The binder covers a patch on an ASCH domain-containing protein from Eubacteriales, made up of a loop bearing Y64 and a helix bearing Y79, D80, A82, A83 and M86. It is a 73-residue minibinder that meets this surface with two helices. All structures and binding outcomes here come from computational prediction, not from experiment.

Target sequence: MSKAVLISIRPMWSQKIMSGQKTVEVRKTRPKMNPPFKCYIYKCGNGKVIGEFLCDEIIEDRTYGHNEEFYRAACMSAYDAAAYAMQSPMYGWHISDLRVYDHPRDLWEFTGLRQTRFGWEPVPITRPPQSWRYVEEELWND

Starting binder, the first running best: MSEADRKEAARLEASMDKLIKIHQGLDKQKMAVEAKYPKGHPNQIKQVGILDGEMRGVAKEFQKLLDRLKALQ

Swaps are always in the binder, and each mutant is built on the running best and compared with it.

## Mutant 1: D27N and L69I

On the binder's first helix, D27 grazes target Y64; on the second, L69 rests against target Y79. Predicted binding is about unchanged, and the running best stays. N27 brushes target R62 and Y64, while I69 has no lasting contact, suggesting that neither original contact matters much at this stage.

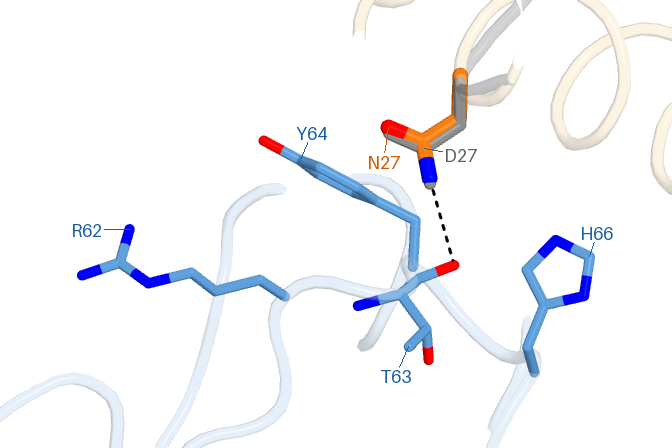
D27N near target R62, T63, Y64 and H66, with the old binder laid onto the new pose, the old side chain gray, the new one orange and target residues blue. Dashes in these pictures mark polar contacts in a single prediction; the text counts only contacts that most of the models share.

## Mutant 2: D17G and Q63F

Binder D17, on the first helix, hydrogen-bonds to target Y79 and lies against it, while Q63, on the second, skims target A83. The mutant is expected to be a weaker binder and is dropped. It has no reliable pose. Glycine cannot supply the side-chain hydrogen bond and tends to loosen helices, though the phenylalanine may also be responsible.

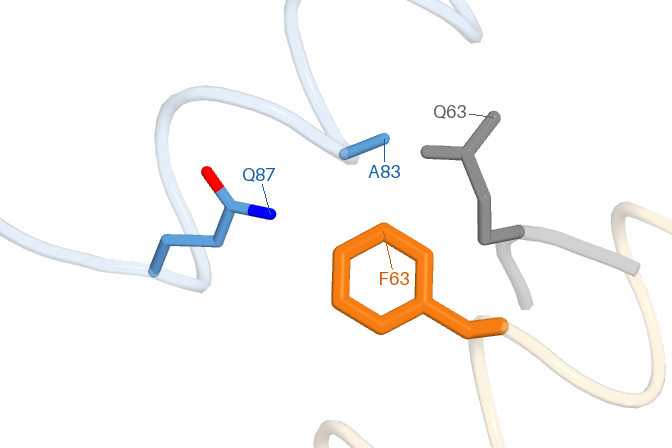
Q63F with target A83 and Q87.

## Mutant 3: A59I and L66W

Both sit on the binder's second helix, A59 against target M86 and L66 against target Y79. A weaker binder is expected, so neither swap is kept. The model cannot place the mutant with confidence; the added bulk may keep the helices from fitting together.

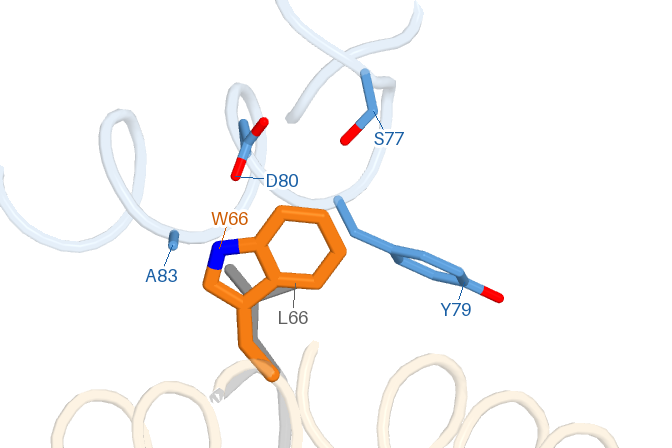
L66W laid onto the earlier design's pose, with target S77, Y79, D80 and A83.

## Mutant 4: Q24Y and A59M

Binder Q24, on the first helix, leans on target Y64, and A59 touches target M86. Expected binding is much the same, leaving the running best in place. Y24 still meets target Y64, and M59 reaches target Q87 as well as M86. There seems to be room for a flexible side chain at 59, but the pair brings no net benefit.

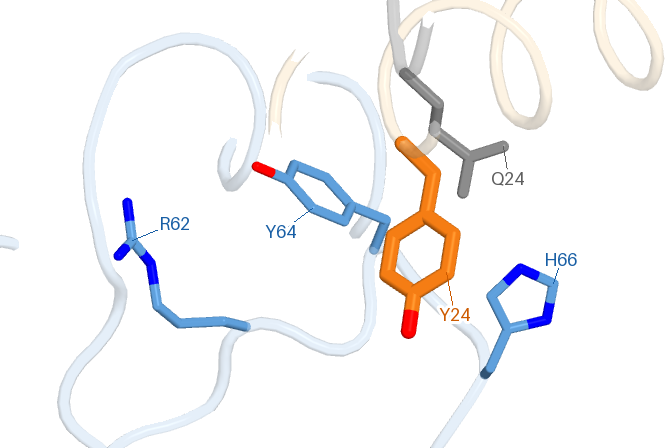
Q24Y with target R62, Y64 and H66.

## Mutant 5: D17Y and I20V

Binder D17 hydrogen-bonds to target Y79, and I20, a turn away, sits among target Y64, Y79 and A82. This pair is expected to make a weaker binder and is set aside. No dependable pose emerges. Valine may underfill the space, or tyrosine may be too large to replace the aspartate.

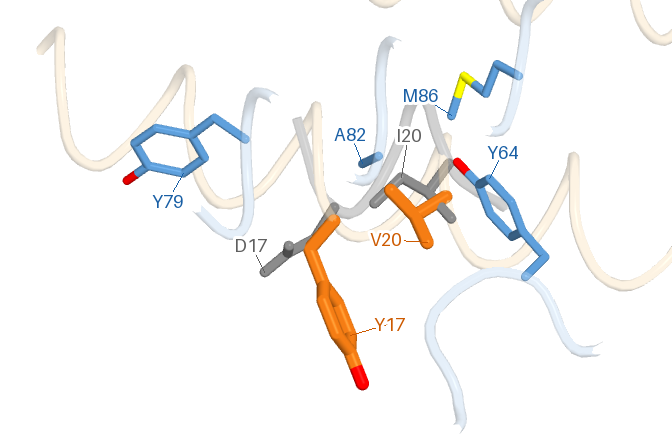
I20V and D17Y with target Y64, Y79, A82 and M86.

## Mutant 6: E13K and I20M

Binder E13, on the first helix, touches target Y79 and shares a backbone hydrogen bond with it; I20 contacts target Y64, Y79 and A82. The result is expected to be a stronger binder and becomes the running best, carrying both swaps forward. K13 preserves the glutamate's contacts. M20 gives up target Y64, keeps Y79 and A82, and adds G65, H66 and M86. Its longer, unbranched chain plausibly fits better between loop and helix, although the charge reversal at 13 may contribute.

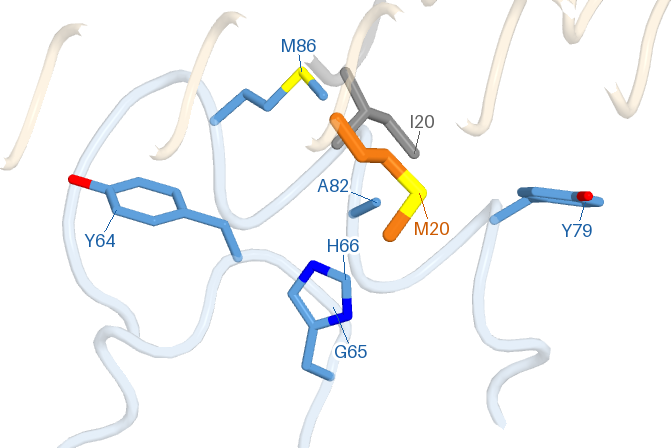
I20M with target Y64, G65, H66, Y79, A82 and M86.

## Mutant 7: H23F and M31E

Further along the first helix, binder H23 lies against target Y64 and M86, while M31 has no persistent partner. A far stronger binder is expected, and this mutant takes over as the running best with both swaps. F23 meets the same residues with a more hydrophobic ring, and E31 forms a salt bridge with target R62. Binder Q24 gains a hydrogen bond to the backbone of target T63, while K13 loses its backbone bond. Nonpolar burial and charge pairing probably both help, but their shares cannot be separated.

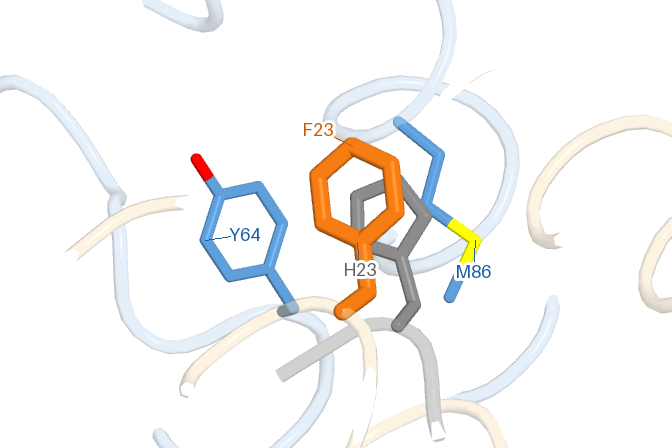
H23F with target Y64 and M86.

## Mutant 8: D17S and F62M

Binder D17 hydrogen-bonds to target Y79, and F62, on the second helix, nestles among target Y79, A82, A83 and M86. The mutant is expected to be a much weaker binder and is discarded. It adopts another pose, with S17 on target W108 and M62 on target P124 and T126. The move suggests that one or both original residues anchor the binder at its site.

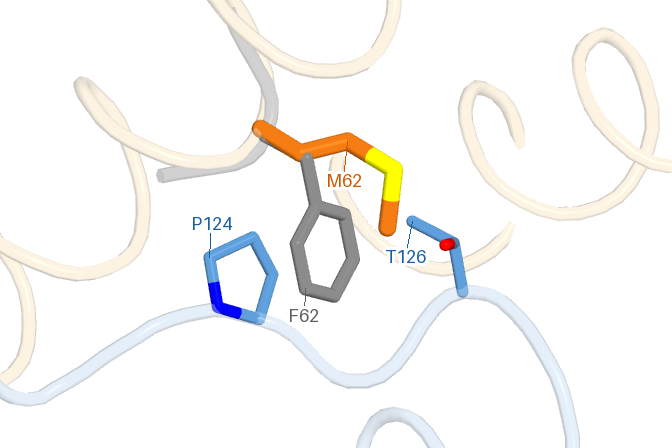
F62M with target P124 and T126, the old binder laid onto the new pose.

## Mutant 9: F62M and L66R

Binder F62 covers the nonpolar face of the target helix, with L66 beside it on target Y79. Here a far weaker binder is expected, and the running best stands. The pose is uncertain. Removing the ring while adding a nearby charge probably disrupts the hydrophobic cluster.

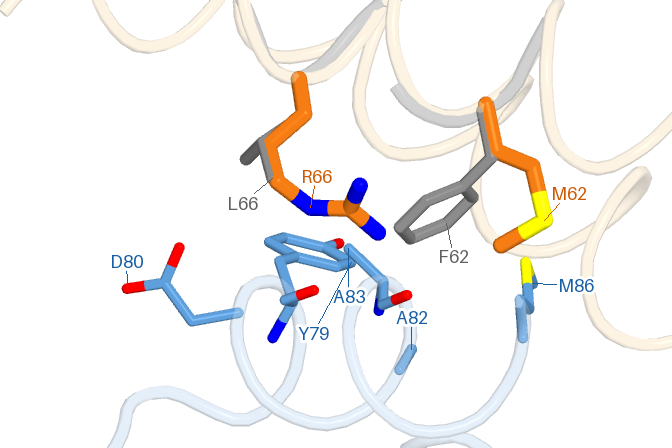
L66R and F62M laid onto the earlier design's pose, with target Y79, D80, A82, A83 and M86.

## Mutant 10: K13R and A59W

Binder K13 rests on target Y79, and A59 on target M86. The pair is expected to give a much weaker binder and is not kept. No convincing placement is found. Since arginine preserves the charge, the rigid bulk of tryptophan is the likelier cause.

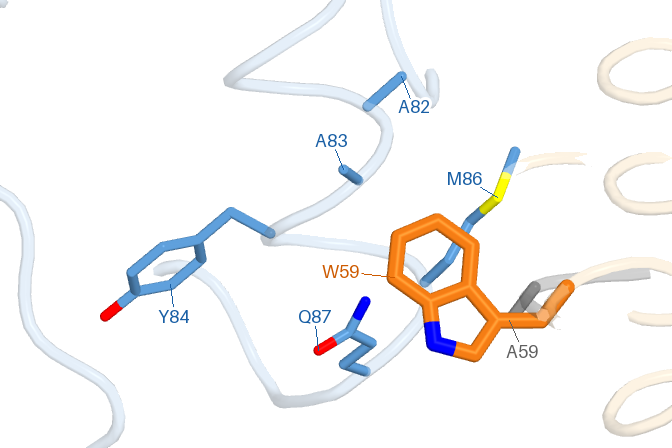
A59W laid onto the earlier design's pose, with target A82, A83, Y84, M86 and Q87.

## Mutant 11: Q24H and E31R

Binder Q24 bonds to the backbone of target T63 and touches Y64, while E31 pairs with target R62. Expected to be a far weaker binder, this mutant is dropped. H24 keeps the contact with target Y64 but not the hydrogen bond, and R31 puts a positive charge beside target R62. Repulsion and the missing bond could each be costly.

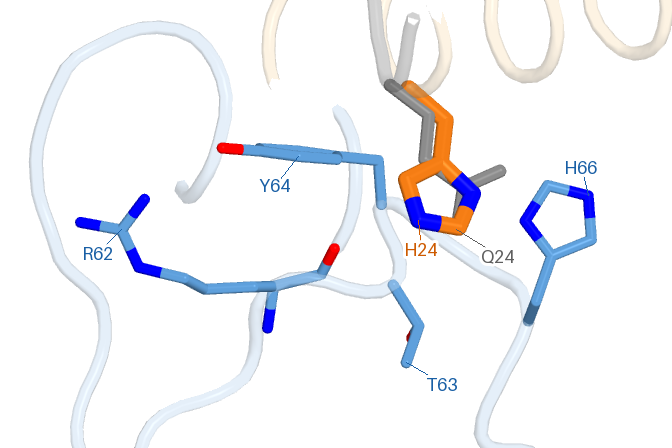
Q24H with target R62, T63, Y64 and H66.

## Mutant 12: Q24F and K70P

Binder Q24 holds the target loop at T63 and Y64, and K70, near the second helix's end, forms a salt bridge with target D80. A much weaker binder is expected, so both swaps are abandoned. F24 touches target T63 and Y64 but cannot hydrogen-bond through its side chain, and P70 has no stable contact. Binder L69 leaves target Y79, and binder Q63 loses a hydrogen bond to target Q87, perhaps because proline distorts the helix.

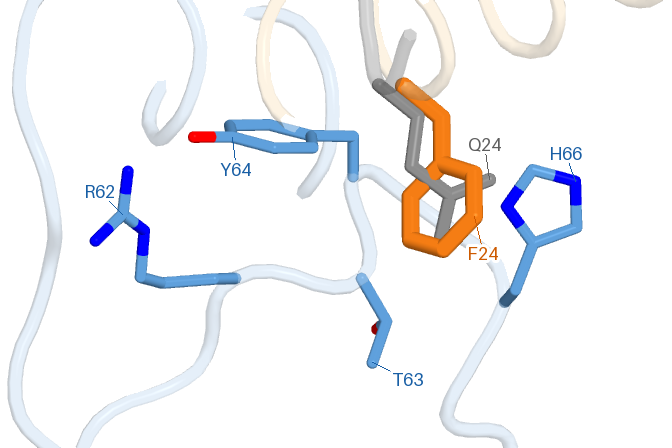
Q24F with target R62, T63, Y64 and H66.

## Mutant 13: D27W and A59W

In the running best, binder D27 forms a salt bridge with target R62 and a hydrogen bond with Y64; A59 touches target M86. This combination is expected to be a far weaker binder and goes no further. W27 retains only packing against target Y64. W59 meets target M86 and Q87 and bonds to the backbone of A83, but binder Q24 and Q63 lose their hydrogen bonds. The large rings seem to displace more useful polar contacts.

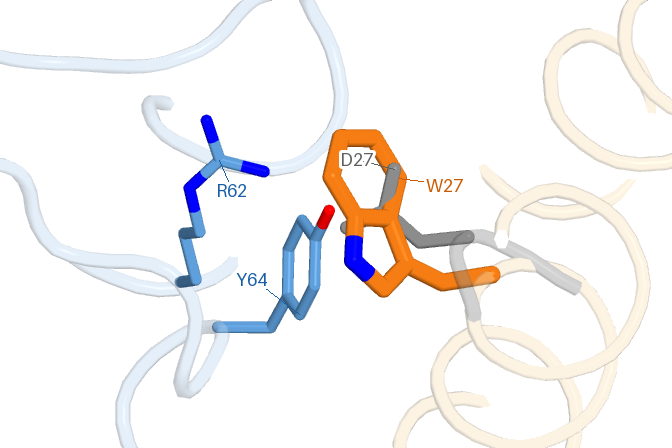
D27W with target R62 and Y64.

## Mutant 14: M20Y and Q24Y

Binder M20 spans the target's loop and helix, and Q24 bonds to the backbone of target T63. The expectation is a much weaker binder, and the running best is retained. Y20 hydrogen-bonds to target H66 and the T63 backbone but leaves Y79, while Y24 only grazes target T63. Both salt bridges to target R62 vanish, as does binder Q63's bond, suggesting a shifted fit. Q24Y was tolerated in mutant 4, but the glutamine then had no hydrogen bond to lose.

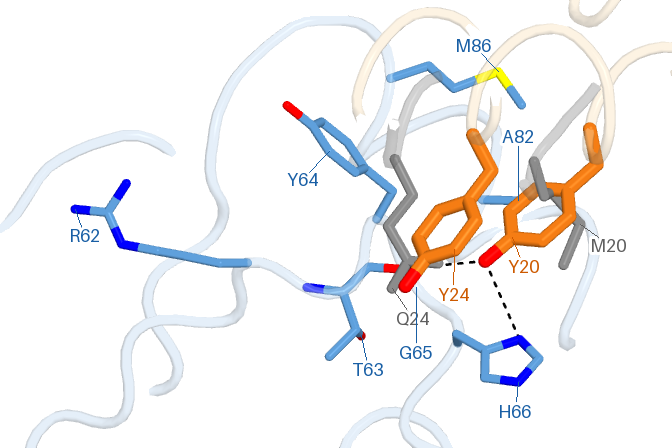
M20Y and Q24Y with target R62, T63, Y64, G65, H66, A82 and M86.

## Mutant 15: F23L and K70R

Binder F23 bridges target Y64 and M86, and K70 pairs with target D80. The mutant is expected to be a far weaker binder and is passed over. R70 keeps the salt bridge, but L23 no longer reaches target M86. Binder Q24 slides from target T63 and Y64 to H66, and binder Q63 loses its bond. The missing aromatic ring is the more plausible cause.

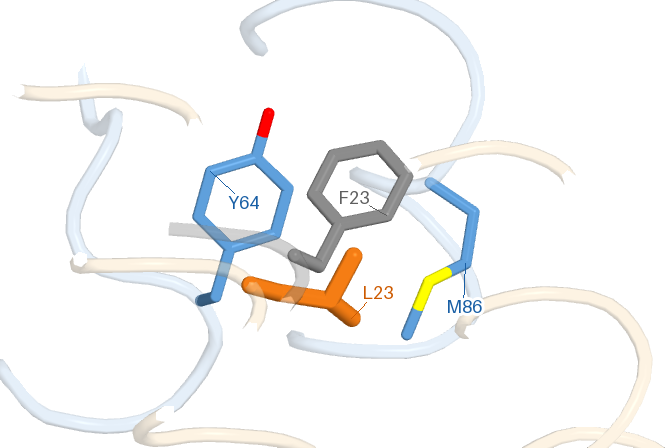
F23L with target Y64 and M86.

## Mutant 16: F62V and L66E

Binder F62 and L66 both press on target Y79, with F62 also covering A82, A83 and M86. A far weaker binder is expected, and neither swap is carried forward. The mutant has no trustworthy pose. Valine probably leaves a gap, and glutamate may be repelled by target D80.

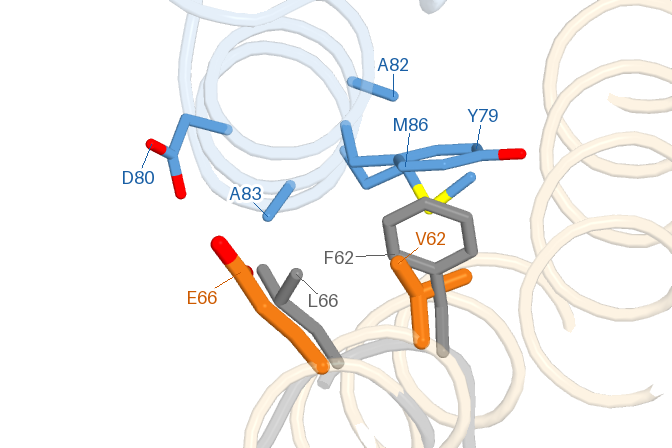
F62V and L66E laid onto the earlier design's pose, with target Y79, D80, A82, A83 and M86.

## Mutant 17: F62R and L69W

Binder F62 lies on the target helix, and L69 touches target Y79. This one is expected to be a weaker binder and is not adopted. It settles elsewhere: binder R62 bonds to the backbone of target W108 and touches P124, while W69 meets target W108 and E109. A charge at binder position 62 probably suits the original nonpolar patch poorly.

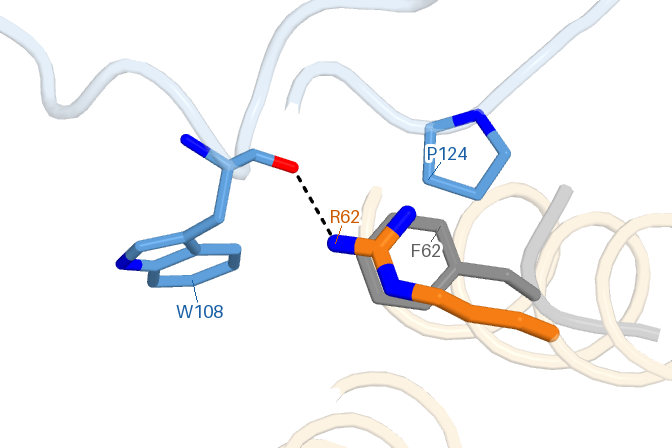
F62R with target W108 and P124, the old binder laid onto the new pose.

## What the target wants

The overall best is mutant 7, carrying E13K, I20M, H23F and M31E. It is expected to be a far stronger binder than the start, and its interface is predicted with confidence.

Final binder: MSEADRKEAARLKASMDKLMKIFQGLDKQKEAVEAKYPKGHPNQIKQVGILDGEMRGVAKEFQKLLDRLKALQ

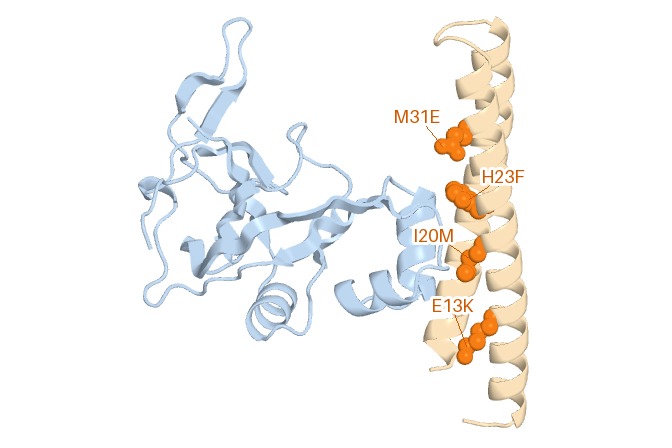
The final complex, with the target pale blue, the binder pale orange and side chains that differ from the start as orange spheres.

The predictions favor a hydrophobic center: flexible methionine at binder position 20, phenylalanine at 23 across target Y64 and M86, and phenylalanine at 62 on the target helix. Binder K13, M16, L66 and L69 surround target Y79, with D17 supplying a hydrogen bond.

Around that center, they favor matched polar partners: acidic binder residues at 27 and 31 for target R62, glutamines at 24 and 63 for the target's T63 backbone and Q87, and a positive charge at 70 for target D80.

They disfavor replacing binder F62 or D17, large rings at 20, 27 or 59, tryptophan or a charge at 66, a positive charge at 31, proline at 70, and losing Q24 once its hydrogen bond has formed. Because every mutant pairs two swaps, these position-by-position preferences remain inferences.